Biochemist: The target is muconolactone delta-isomerase from Actinomycetes.

Target sequence: MEFLVHIEVNWPPDGDPDERRRLAEAEMARGKELAQAGLMKRLWRIPGRWANWGLWEAPDATALHDAVASLPLWPWMTVEVHPVAVHPNDPPGYMS

Starting nanobody, numbered sequentially: QVQLQESGGGLVQAGESLRLSCAASGGTSNVFYMGWFRQAPGKEREFVASIFIRGGATYAMDFVKGRFTISRDNSKNTLYLQMNSLKPEDTAVYYCAALTKYYPGVPGEPSLYWGQGTQVTVSS

Backbone model:
Amino acid sequence: MEFLVHIEVNWPPDGDPDERRRLAEAEMARGKELAQAGLMKRLWRIPGRWANWGLWEAPDATALHDAVASLPLWPWMTVEVHPVAVHPNDPPGYMS
Amino acid sequence: QVQLQESGGGLVQAGESLRLSCAASGGTSNVFYMGWFRQAPGKEREFVASIFIRGGATYAMDFVKGRFTISRDNSKNTLYLQMNSLKPEDTAVYYCAALTKYYPGVPGEPSLYWGQGTQVTVSS
């Protein structure tokens, strides 16, 4: 199954900047691991925000949740999950 | 820390079958995903198949679909890859991988763990 996932990071204004940097680095490393494992297929930056849209692939909602909730910044994330289905008009090159 | 050890590789002829095993040990309670990857000489490591520990859902790439079957023995923390109808292009080093998540009572950051690899060679 594929899911469109919206993630926004809500870092506290008075949060420790060293911890923010450490967590951001760990987040990038974890993102690469999830992509390598085939769980995260695409990721787009939302301009001007610490936020993204992602195309994720998992067999069910539990597997998707486990993958997203394994991100180091999970405690500061607002997450929206939108399951999507196959569409017969889907242009070639997105699903191959 | 998760430790992975592959076994069952070897030399086989085209059309034959082989079963790979991956024994997982150490702190495995936070593993939620296990998978098989392969790397042919001069090529990038590529995903082959995966299994999710909770629910047991499996996924396999189209180039092996119908030929390879991933499974897991929960009682032994052992991952399997049954490879049928082997072709010379299946020749590669096969790696076991595990993804961890945050889990109550398990310290440290989640990670991706790799085994050492097992060689599979398919002659024509």
């Amino acid at each position: 199954m594929e899911f469109l996932v919206h993630i926004e990071v809500n870092w506290p204004p008075d949060g420790d900047p060293d911890e923010r940097r450490r967590l951001a680095e760990a987040e990038m490393a974890r993102g690469k691991e999830l992509a390598q494992a085939g769980l995260m297929k695409r990721l787009w930056r939302i301009p001007g925000r610490w936020a993204n849209w992602g195309l994720w692939e998992a067999p069910d909602a539990t597997a998707l949740h486990d993958a997203v909730a394994s991100l180091p910044l999970w405690p500061w994330m607002t997450v929206e999950v939108h399951p999507v289905a196959v569409h017969p008009n889907d242009p070639p090159g997105y699903m191959s | 820390q998760v430790q992975l050890q592959e076994s069952g590789g070897g030399l086989v002829q085209a059309g034959e079958s082989l079963r790979l095993s991956c024994a997982a040990s150490g702190g495995t309670s936070n593993v939620f995903y296990m998978g098989w990857f392969r790397q042919a000489p001069g090529k990038e490591r590529e995903f082959v198949a995966s299994i999710f520990i909770r629910g047991g859902a499996t996924y396999a790439m189209d180039f092996v679909k119908g030929r390879f079957t991933i499974s897991r023995d929960n009682s032994k923390n052992t991952l399997y890859l049954q490879m049928n109808s082997l072709k010379p292009e299946d020749t590669a080093v096969y790696y076991c991988a595990a993804l961890t998540k945050y889990y109550p009572g398990v310290p440290g950051e989640p990670s991706l763990y790799w085994g050492q690899g097992t060689q599979v060679t398919v002659s024509s």

All structures and binding changes here are computed, not measured.

Could Y59F with Y102V boost binding? Binder Y59 grazes target E57, and binder Y102 rests against target P72.

Structural biologist: No, the pair is predicted to reduce binding. No reliable pose emerges, so contacts can't show which change is responsible.

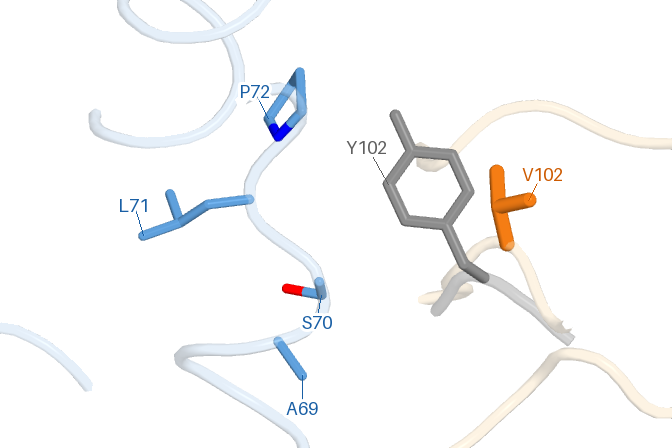
Y102V near target S70 and P72, with the old side chain gray, the new one orange and target residues blue. Only one of the repeated predictions is pictured each time, with dashes for its possible hydrogen bonds; the discussion ignores those that don't recur across predictions.

Biochemist: Tell me if I53L with T100L compromises binding. I53 has no steady contact, and T100's backbone hydrogen-bonds to target R30.

Structural biologist: It doesn't; predicted binding strengthens, making this the baseline. The leucines interact as their predecessors did, but binder Y59 now hydrogen-bonds to target E57, L112 packs against target Q36, and S111's backbone bond moves from target R30 to E33. The loops may settle better, though neither change can be credited alone.

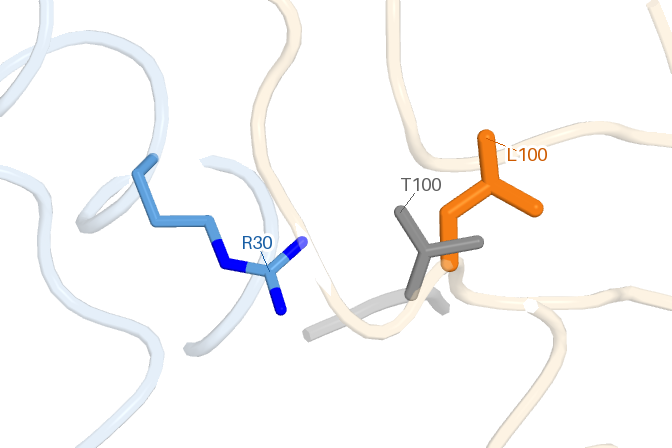
T100L beside target R30.

Biochemist: Evaluate F52V with K101E. F52 packs against target L39, P59 and A63, while K101 now only brushes target R30 and S70.

Structural biologist: Predicted affinity drops sharply, with no dependable pose. Valine may be too small for that hydrophobic patch, and glutamate may be repelled by target D66.

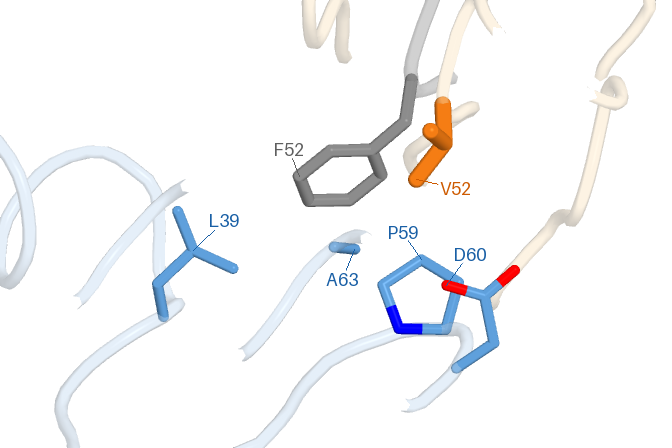
F52V among target L39, P59, D60 and A63.

Biochemist: Give me a call on G55N: keep, cut, or indifferent? This CDR2 glycine makes no lasting contact.

Structural biologist: Keep; modelled binding improves, and the baseline takes on N55. It hydrogen-bonds to target D60, probably because its amide supplies a donor for the carboxylate where glycine had no side chain.

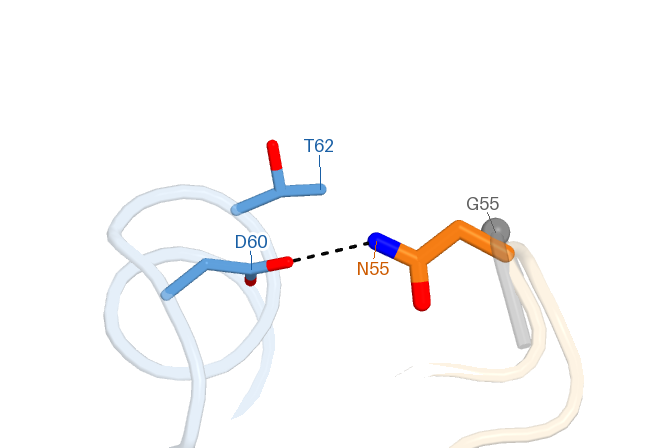
G55N near target D60 and T62.

Biochemist: Would ordering S111T with L112R give me a better binder? In CDR3, S111 hydrogen-bonds to target R30 and E33. L112 packs against target E33 and Q36, its backbone bonding to E33.

Structural biologist: No, a much worse one is predicted, and its placement is uncertain. Threonine's extra methyl could crowd those bonds, or arginine could fit poorly where leucine packed.

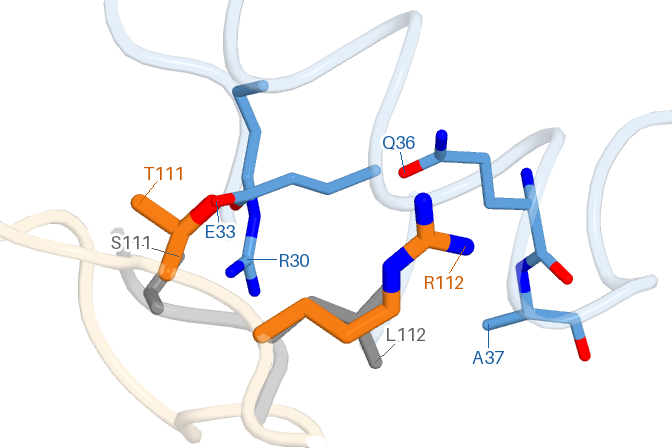
S111T and L112R laid onto the earlier design's pose, near target R30, E33 and Q36.

Biochemist: What does F32E with L112P do to binding? F32, in CDR1, leans on target D66, and L112 holds target E33 and Q36.

Structural biologist: It greatly weakens predicted binding, leaving no credible pose. Glutamate would put acid beside acid, and proline lacks a backbone NH to donate to target E33. Either could be enough.

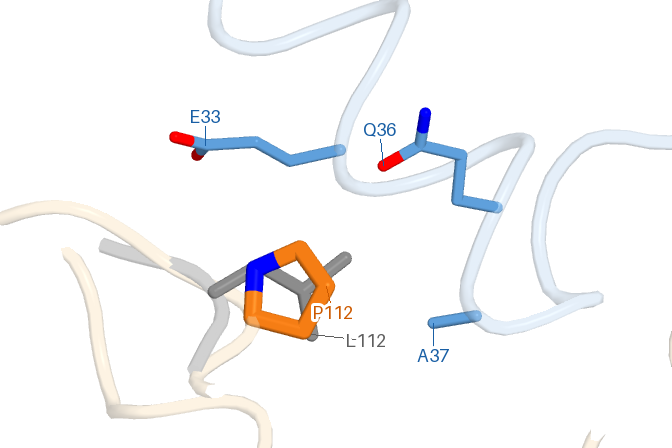
L112P near target E33, Q36 and A37.

Biochemist: Could F52W with Y103E boost binding? F52 covers target L39, P59 and A63, and Y103 lies along target A26, A29, R30 and E33.

Structural biologist: No, it is expected to reduce binding severely. W52 retains its partners and adds target A67, and binder Y102 picks up target P72. But E103 makes no steady contact, and binder Y59 loses its bond to target E57. I suspect the ring lost from that helix, though tryptophan isn't cleared.

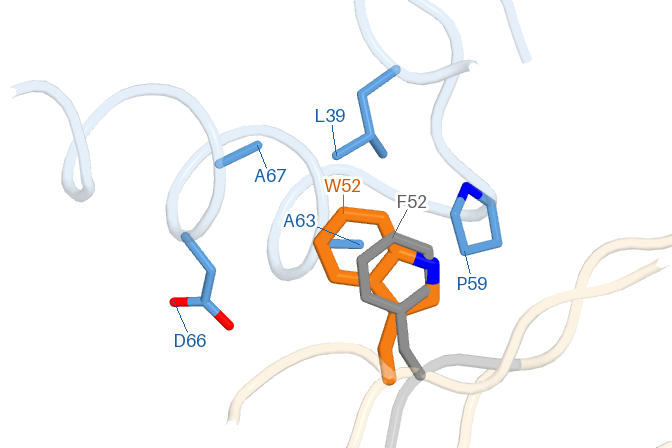
F52W among target L39, P59, A63 and A67.

Biochemist: Tell me if Y33Q with Y59V compromises binding. Y33 packs against target A37 and L39 and hydrogen-bonds to A37's backbone. Y59 packs against and hydrogen-bonds to target E57.

Structural biologist: It doesn't; computed binding strengthens, and both changes join the baseline. Q33 preserves the backbone bond, and V59 packs against target E57 and P59. Binder F32 gains target L39 and A63, while R54 switches its salt bridge from target D66 to D60. Smaller side chains may let the surfaces nestle closer, but I can't separate their contributions.

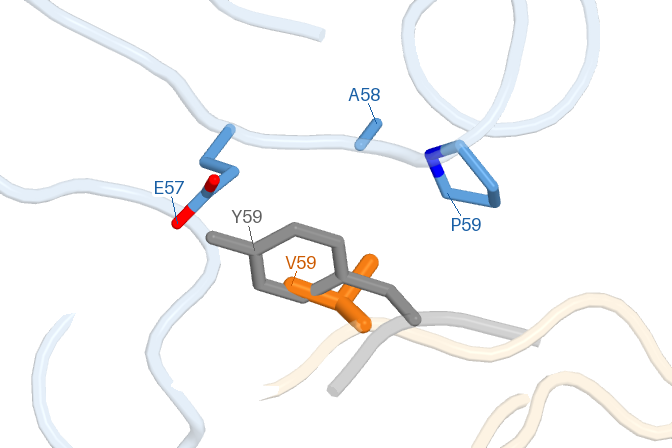
Y59V beside target E57, A58 and P59.

Biochemist: Evaluate V31L with F32Y. V31 has no stable contact, while F32 now touches target L39, A63, D66 and A67.

Structural biologist: There's no discernible effect on predicted affinity, so the baseline stays. L31 finds no partner either. Y32 still packs against target L39 and hydrogen-bonds to A63's backbone, perhaps offsetting the packing it loses.

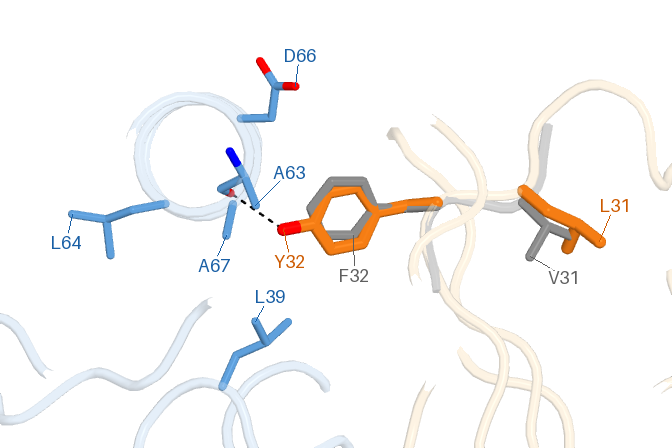
V31L and F32Y near target L39, A63, D66 and A67.

Biochemist: And your call on F32Y alone, replacing the ring that touches those same target residues?

Structural biologist: Indifferent; modelled binding is flat, and F32 stays. Tyrosine makes the same trade of packing for a hydrogen bond, suggesting that either ring serves and V31L mattered little.

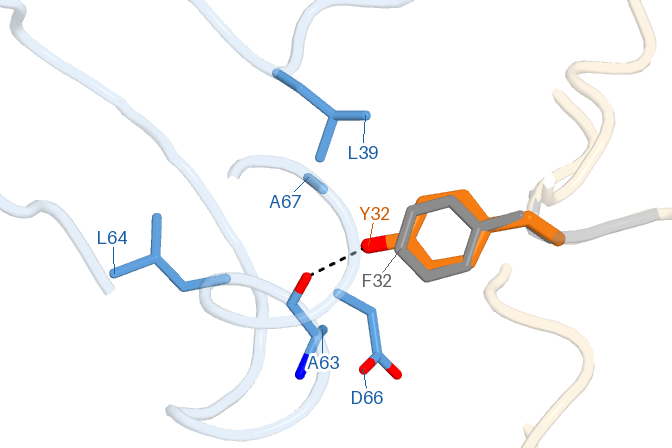
F32Y among target L39, A63, D66 and A67.

Biochemist: Would ordering L99P with L112F give me a better binder? L99 packs against target A37, and L112 against target E33 and Q36.

Structural biologist: No, expect a far worse one, with no trustworthy pose. Proline may distort the base of CDR3, or phenylalanine may be too bulky against the helix.

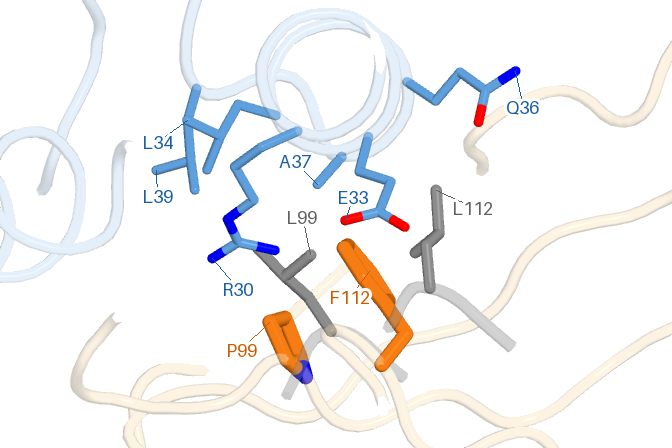
L99P and L112F near target E33, Q36 and A37.

Biochemist: What does R54T with L99I do? R54 forms a salt bridge with target D60 and packs against T62, and L99 touches target A37.

Structural biologist: It weakens predicted binding drastically, and the pose is unresolved. Threonine cannot make the salt bridge, and isoleucine branches nearer the backbone than leucine, so either could contribute.

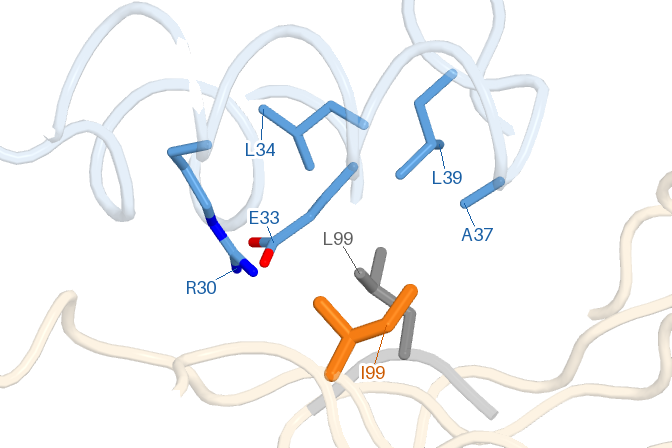
L99I near target L34, A37 and L39.

Biochemist: Could V59P with Y102Q boost binding? Binder V59 packs against target E57 and P59, while Y102 now just skims target R30.

Structural biologist: No, it is predicted to reduce binding a great deal. Q102 still skims target R30, but the new proline has no steady contact. It may bend the binder's strand away, although Y102 could also help shape CDR3.

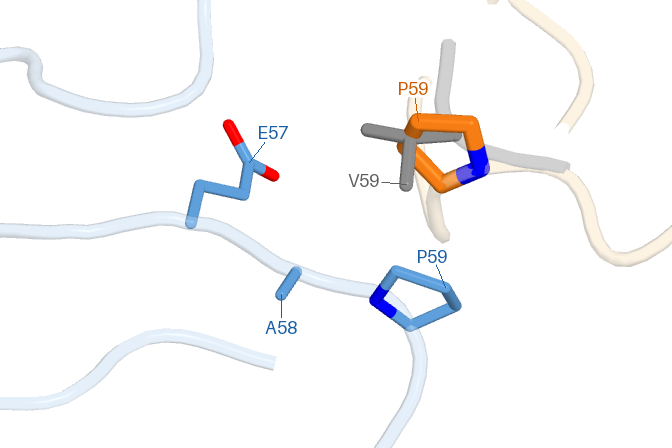
V59P beside target E57, A58 and P59.

Biochemist: Tell me if V59Y with Y103P compromises binding. V59 meets target E57 and P59, and Y103 spans target A26, A29, R30 and E33.

Structural biologist: Yes, heavily, in the prediction. Y59 touches only target E57, and P103 loses its hold on the helix, though binder K101 gains packing against target D66. Earlier baselines tolerated Y59, so losing Y103 seems the likelier cause.

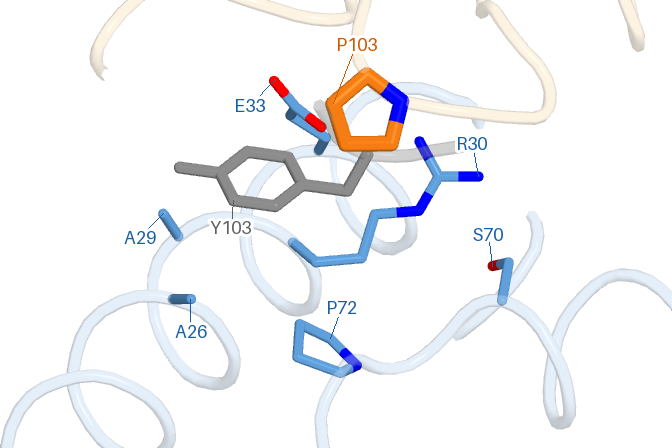
Y103P near target A26, A29, R30 and E33.

Biochemist: Evaluate F52L alone, where the ring sits on target L39, P59 and A63.

Structural biologist: Predicted affinity falls steeply, with no convincing pose. This mutant isolates the position, and hydrophobicity alone seems insufficient: the patch probably needs a broad, flat ring.

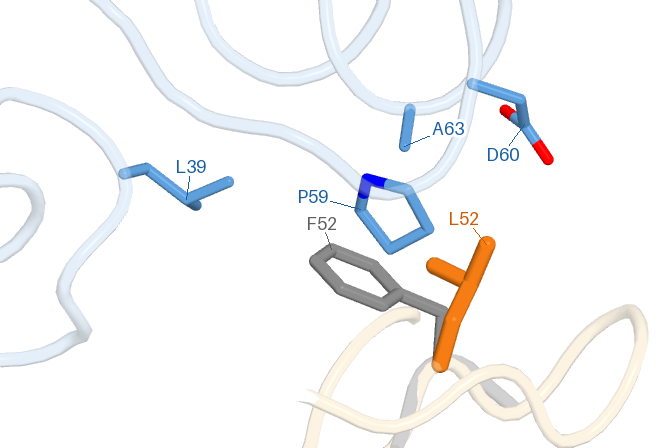
F52L among target L39, P59, D60 and A63.

Biochemist: Keep, cut, or indifferent on L100E with S111N? L100's backbone hydrogen-bonds to target R30, and S111 bonds to target R30 and E33.

Structural biologist: Cut; computed binding worsens markedly, and the mutant has no clear placement. Glutamate might clash in charge with target E33, or asparagine might not fit where serine's hydroxyl does.

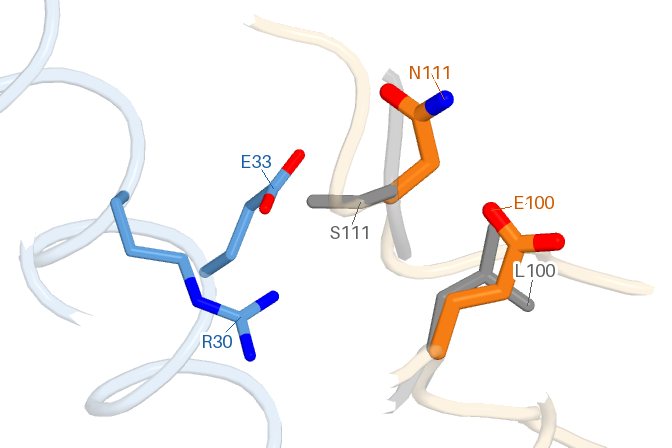
L100E and S111N laid onto the earlier design's pose, near target R30 and E33.

Biochemist: Which design comes out best?

Structural biologist: The baseline carrying Y33Q, I53L, G55N, Y59V and T100L. It is predicted to bind far better than the start, with moderate confidence in the interface.

Its sequence: QVQLQESGGGLVQAGESLRLSCAASGGTSNVFQMGWFRQAPGKEREFVASIFLRNGATVAMDFVKGRFTISRDNSKNTLYLQMNSLKPEDTAVYYCAALLKYYPGVPGEPSLYWGQGTQVTVSS

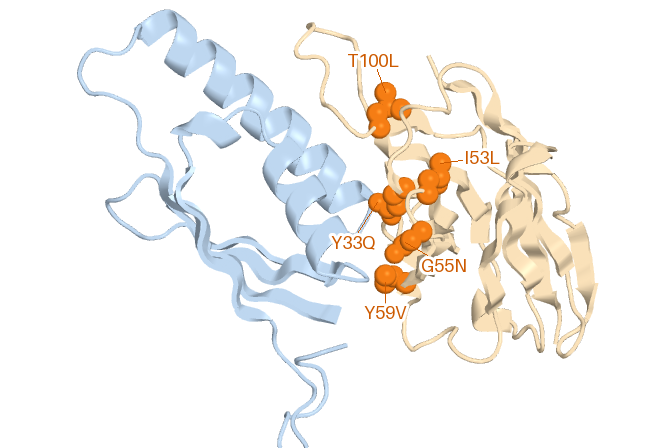
The final complex, with the target pale blue, the binder pale orange and side chains that differ from the start as orange spheres.

Biochemist: So what does this target want from a binder?

Structural biologist: The predictions favor aromatic rings on the hydrophobic patch around target L39 and A63: phenylalanine at binder position 52, and phenylalanine or tyrosine at 32. Target D60 suits a positive charge and a hydrogen-bond donor, supplied by binder R54 and N55. Binder Q33 bonds to target A37's backbone, and compact V59 fits against target E57 and P59.

Along the target helix from A26 to A37, they favor binder Y103 for broad packing, small polar S111 for hydrogen bonds, and leucines at 99 and 112, with the backbones of 100 and 101 engaging target R30.

They disfavor smaller aliphatic residues at 52, prolines at contact positions, and new glutamates facing this rather acidic surface. Most of those warnings come from paired changes, so the case against F52L is the firmest.